Designing a nanobody against a Flavobacteriales acylphosphatase

The target is an acylphosphatase from Flavobacteriales, a small enzyme that hydrolyzes acyl phosphates. Its sequence, possibly one domain of the full protein, is: MKSQKIKVRGTVQGVYFRKYTQAKAEELKLKGWVANRLDGSVDILAMGDSDTLEQFKKWLWTGSPGSMVGSVAAEETNPQELEGFSIIDTF

The binder is a 122-residue nanobody that starts as: QVQLAESGGGLVQAGGSLRLSCAASGRISSLYTMGWFRQAPGKERDFVAGIYFRDGRTYYADSVKGRFTITRDNYKNTLYLQMDSLKPEDTAVYYCKGKLRGSSRYDTYDVWGQGTLVTVSS

The site includes the target's loop from Gly63 to Ser67, the strand residues Met68 to Gly70, the stretch from Arg9 to Val15, and helix residues Lys19, Tyr20, Ala23, Trp61 and Thr62. Numbering runs sequentially along each chain and follows no antibody scheme. Every structure and outcome here is computed, not measured.

What does T108M do in the binder's CDR3? Result: it ranks about the same and is not kept. Thr108 packs along target residues Thr62 to Pro65 and hydrogen-bonds to the Gly63 backbone. Methionine gives up that bond and rests on Tyr20 and Pro65, so nonpolar contact may compensate.

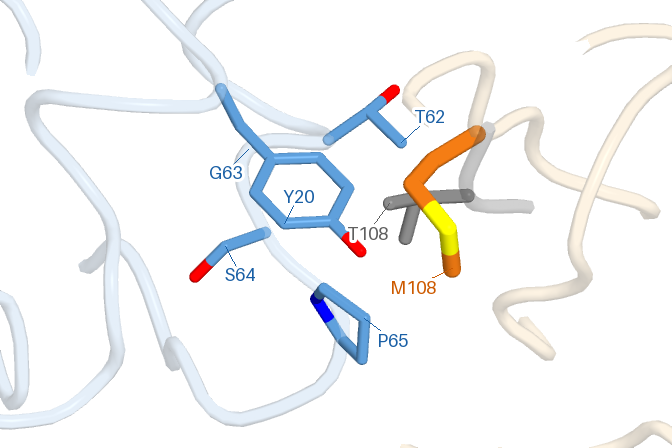
T108M, old side chain gray and new orange, with target Tyr20 and Thr62 to Pro65 in blue. Only one of the repeated predictions is pictured each time, with dashes for its possible hydrogen bonds; some don't hold up in repeat predictions, and the text doesn't count them.

How does R101P, also in CDR3, compare? Result: it ranks better and becomes the best design so far. Arg101 lies against target Pro65, while the proline has no stable contact in this model. Binder Lys99 picks up Pro65, and binder Asp107 forms a salt bridge with target Lys24. Proline may help by restricting the loop's shape.

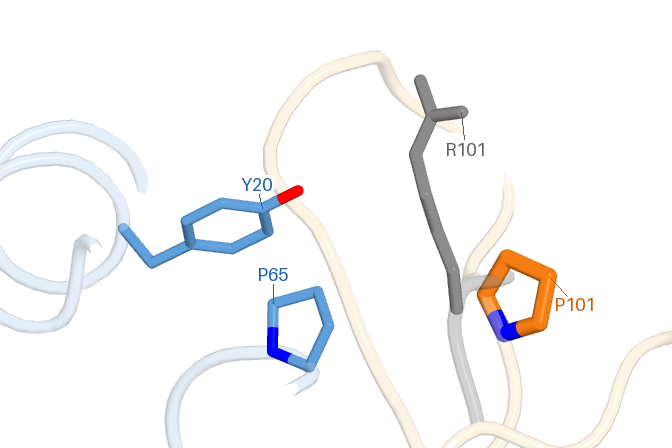
R101P with target Tyr20 and Pro65.

What happens with T33S + Y109W, in CDR1 and CDR3? Result: the calculation strongly disfavors the pair, which is dropped. Thr33 only grazes target Pro65 and Ser67, and Tyr109 only grazes Thr62. The variant has no reliable predicted placement, and neither substitution can be blamed alone.

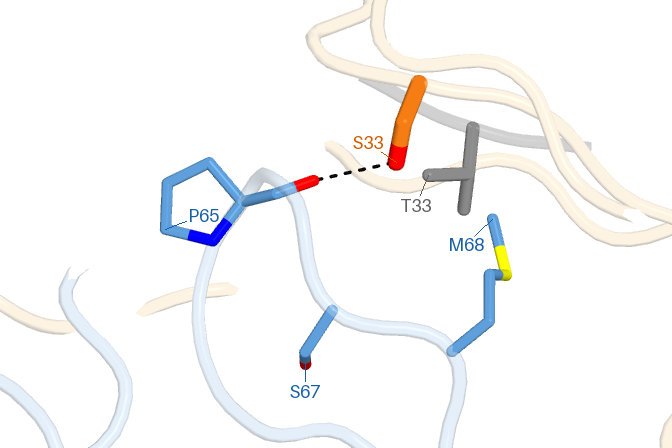
T33S with target Pro65, Ser67 and Met68.

Does D110E in CDR3 make a difference? Result: it is superior by the score and is carried forward. Both acids hydrogen-bond to target Thr62 and pack against it. Elsewhere, binder Tyr32 and Thr33 settle onto Gly66, and Thr33 bonds to the Pro65 backbone. The longer glutamate may hold Thr62 while allowing CDR1 a closer fit.

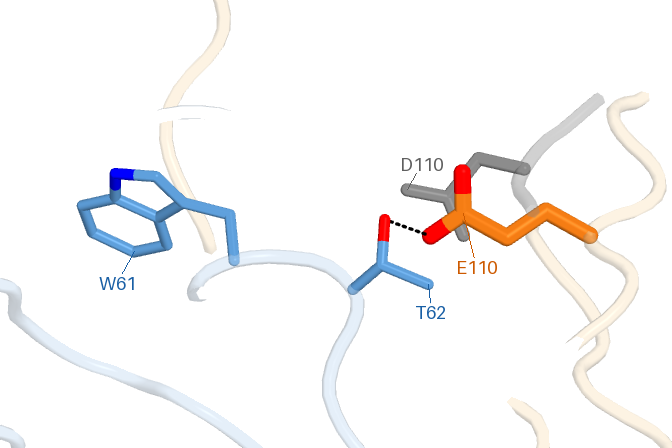
D110E with target Trp61 and Thr62.

What about removing a CDR3 side chain with T108G? Result: the variant ranks worse and is set aside. Glycine loses threonine's bond to the target's Gly63 backbone and its packing on Pro65, keeping only slight contact with Thr62. Since methionine is tolerated without that bond, lost packing or added flexibility is the likelier cause.

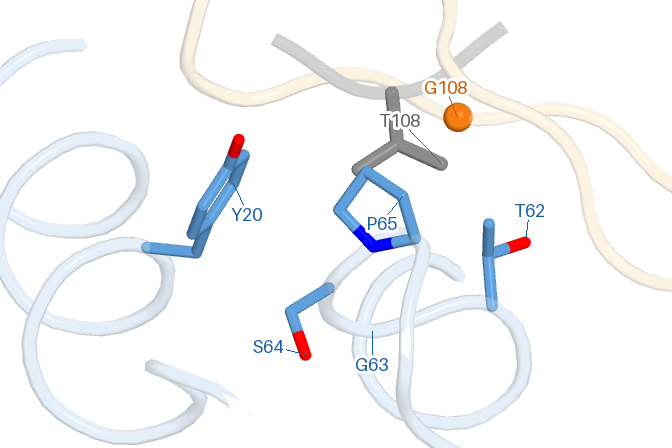
T108G with target Tyr20 and Thr62 to Pro65.

How does Y59P fare in CDR2? Result: it is far inferior by the score and is discarded. Tyr59 rests on target Gly10 and Met68, and with proline the complex cannot be modelled with confidence. Proline removes both the aromatic ring and a backbone hydrogen-bond donor, and either loss could matter.

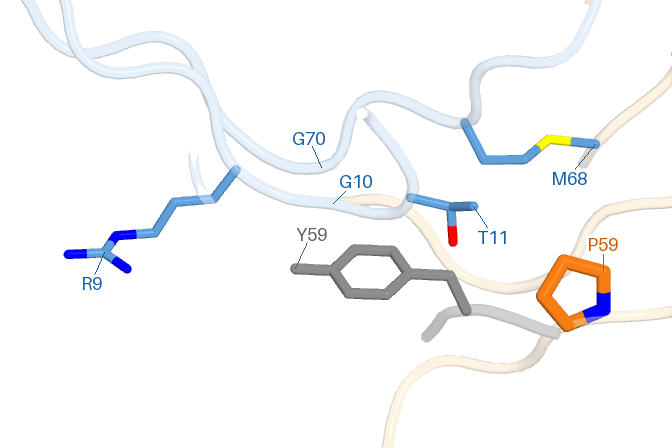
Y59P with target Arg9, Gly10, Thr11, Met68 and Gly70.

What comes of Y106F + D107E in CDR3? Result: the calculation favors the pair, and both join the best design so far. Phenylalanine, like tyrosine, lies on target Lys19, Tyr20 and Ala23, while either acid at 107 just brushes Tyr20 and Pro65. Binder Phe37 and Lys97 gain contact with Met68. The helix patch seems to need no hydroxyl, but the credit cannot be divided between the substitutions.

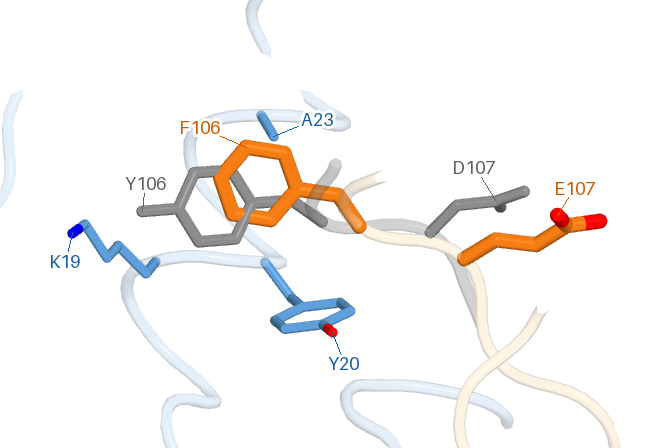
Y106F + D107E with target Lys19, Tyr20 and Ala23.

And P101Y + F106Y, in the same loop? Result: this variant ranks far worse and is not kept. Pro101 by now packs on target Pro65, and Phe106 on the helix, but the variant yields no dependable pose. Tyr106 is accommodated in earlier designs, so suspicion falls on the bulky Tyr101, though it is not tested alone.

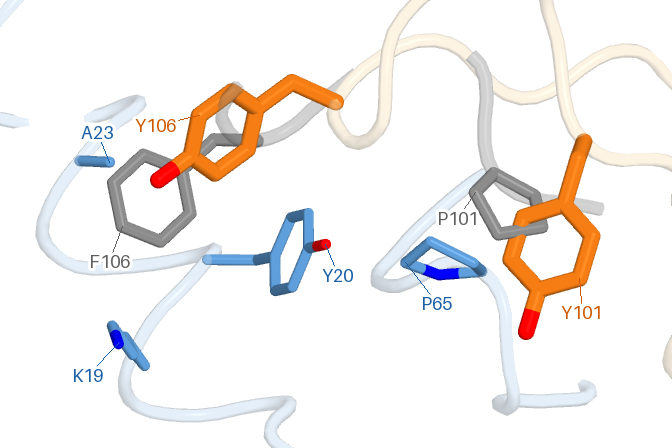
P101Y + F106Y with target Lys19, Tyr20, Ala23 and Pro65.

What is the effect of R57A in CDR2? Result: it is heavily disfavored and dropped. Arg57 hydrogen-bonds to the backbone of target Gln13, whereas alanine makes no lasting contact. Binder Lys99 and Pro101 also leave Pro65, suggesting a wider shift. The bond alone is an incomplete explanation, because the favored R101P variant loses it too.

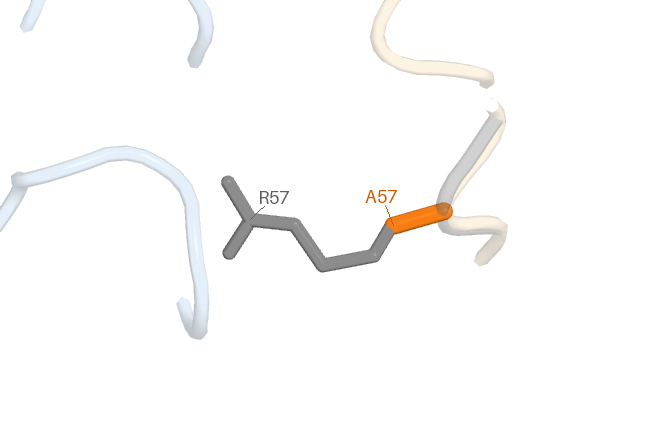
R57A, with the old binder laid onto the new pose and no target residue near enough to draw.

Where does Y52V + E107D, in CDR2 and CDR3, land? Result: it is inferior by the score, so neither substitution stays. Tyr52 spans target Val15 and Gly66, while valine touches Thr11 instead. Position 107 remains at the fringe of Tyr20 and Pro65. Losing the ring is a plausible cause, but the pair also undoes part of an earlier favored variant.

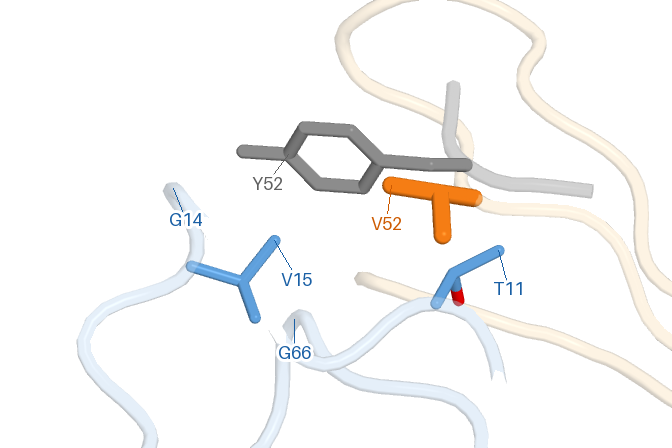
Y52V with target Thr11, Gly14, Val15 and Gly66.

What does P101S do to CDR3? Result: it ranks worse, and proline stays. The proline packs on target Pro65, which serine scarcely reaches. Because proline also outranks arginine without a stable contact of its own, loop rigidity may count alongside packing.

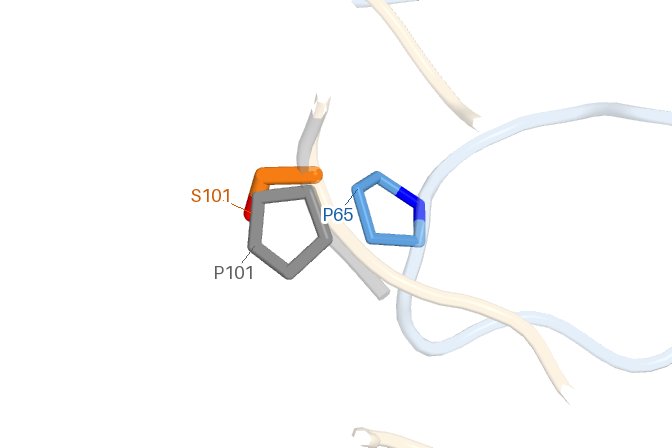
P101S with target Pro65.

What if G35K adds a side chain at the end of CDR1? Result: the calculation disfavors it by a wide margin, and it is discarded. Gly35 hardly meets target Met68. Lysine packs on it and bonds to the Trp61 and Val69 backbones, but binder Tyr32 and Thr33 lose Gly66. Fitting a long, charged side chain here may displace the binder.

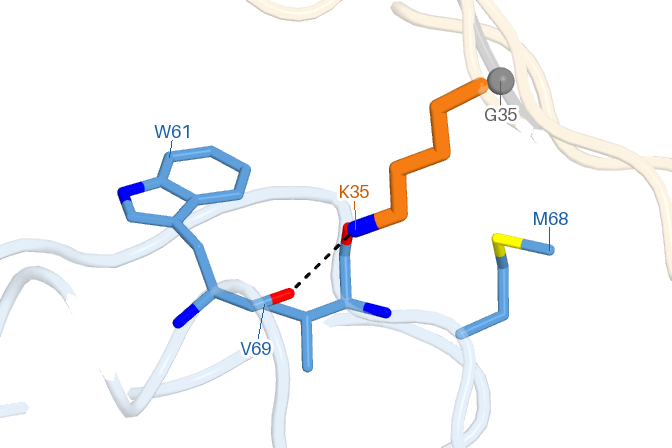
G35K with target Trp61, Met68 and Val69, the old binder laid onto the new pose.

How about G35L at the same position? Result: it ranks better and is carried forward. Leucine turns glycine's marginal contact into packing on target Met68, which binder Thr33 and Phe37 give up. Thr33 regains its bond to the Pro65 backbone. An uncharged, hydrophobic side chain appears to suit the methionine better than either an empty space or lysine.

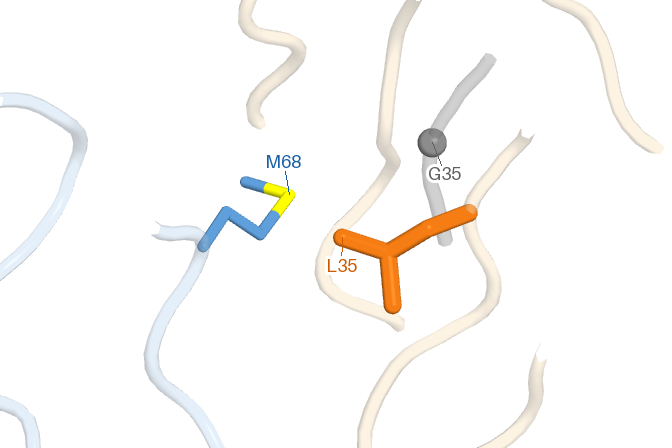
G35L with target Met68.

How does T33D compare in CDR1? Result: it is far inferior by the score and is set aside. Threonine bonds to the target's Pro65 backbone and packs on Gly66, while aspartate only skims Ser67 and Met68. Binder Tyr32, Tyr52 and Pro101 lose contacts too. A carboxylate normally cannot donate a hydrogen bond to a backbone carbonyl, which may explain the poor fit.

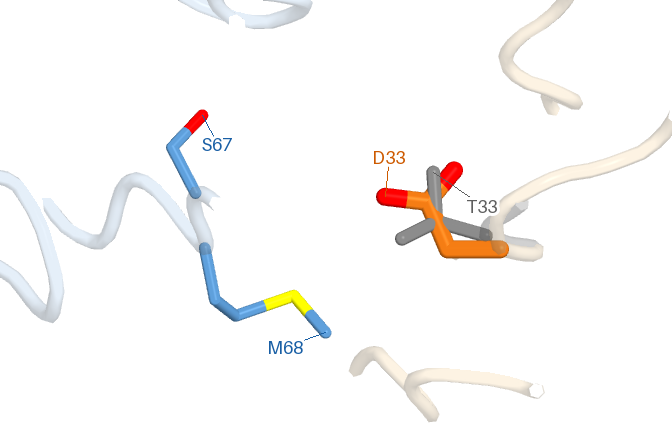
T33D with target Ser67 and Met68, the old binder laid onto the new pose.

What follows from K99L in CDR3? Result: the ranking is essentially unchanged, and lysine stays. Lys99 bonds to the backbones of target Thr62, Ser64 and Ser67 and to the Ser67 side chain. Leucine keeps only the packing on Pro65. Those bonds may do little more than repay the cost of taking a charge out of water.

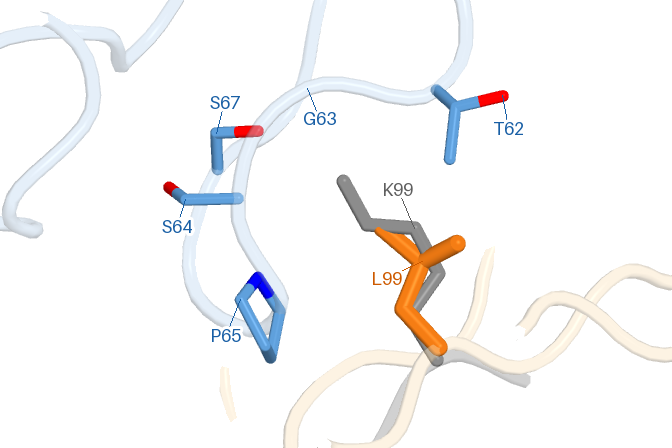
K99L with target Thr62 to Pro65 and Ser67.

What does T33I bring to CDR1? Result: it is disfavored by the calculation and dropped. Isoleucine packs on target Gly66, Ser67 and Met68 but lacks threonine's bond to the Pro65 backbone, and binder Tyr32 leaves Gly66. Together with aspartate, this suggests a preference for a small, neutral hydrogen-bond donor.

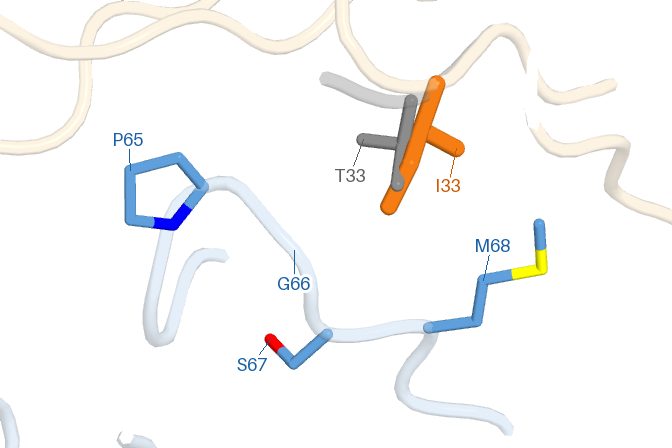
T33I with target Pro65 to Met68.

Does T58V in CDR2 matter? Result: it ranks level with the best design so far and is not adopted. Threonine and valine are similar in shape, and both make only glancing contact with target Met68. Neighboring binder Arg57 gains contact with Thr11, to no evident benefit.

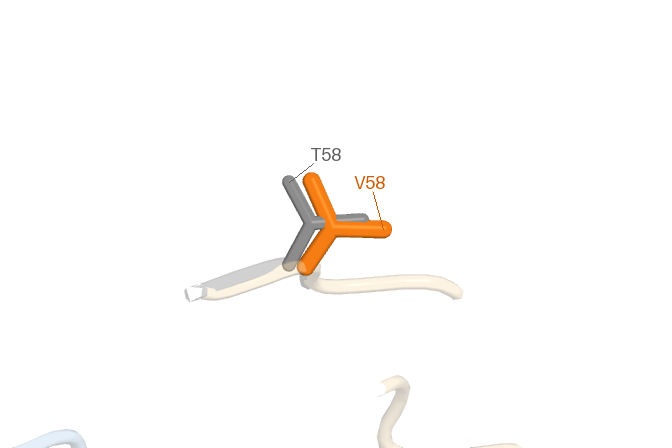
T58V, with no target residue near enough to draw.

The best design overall carries G35L + R101P + Y106F + D107E + D110E. It ranks far better than the start, and its interface is predicted with confidence. Its sequence is: QVQLAESGGGLVQAGGSLRLSCAASGRISSLYTMLWFRQAPGKERDFVAGIYFRDGRTYYADSVKGRFTITRDNYKNTLYLQMDSLKPEDTAVYYCKGKLPGSSRFETYEVWGQGTLVTVSS

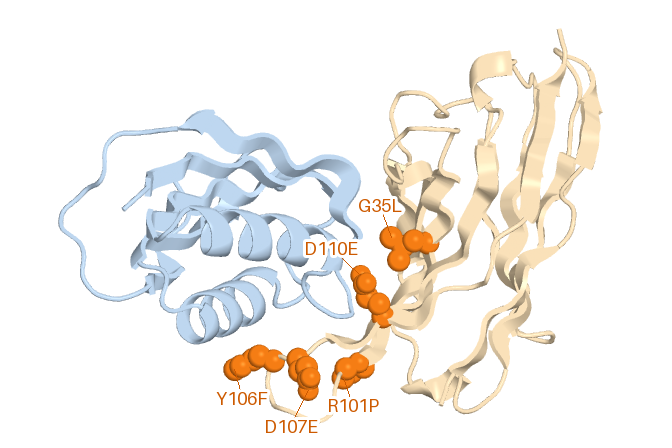
The final complex, target pale blue and binder pale orange, with side chains that differ from the start as orange spheres.

The predictions favor a binder that fits closely around the target's stretch from Thr62 to Met68. That means threonine at binder position 33 to bond to the Pro65 backbone, with Tyr32 beside it, hydrophobic leucine at 35 against Met68, rigid proline at 101 against Pro65, and glutamate at 110 to reach Thr62. Positions 99 and 108 also meet Pro65, and both tolerate a nonpolar side chain in place of hydrogen bonds.

Around this core, the favored design places aromatic rings on the flanking surfaces: binder Phe106 on the Lys19, Tyr20 and Ala23 patch, Tyr52 on Val15 and Gly66, Tyr59 on Gly10 and Thr11, and Phe47 on Gly70. Arg57 is worth keeping, although the contacts do not fully explain why. The calculations argue against lysine at 35, aspartate or isoleucine at 33, alanine at 57, proline at 59, serine at 101 and glycine at 108, even where a substitution adds new contacts.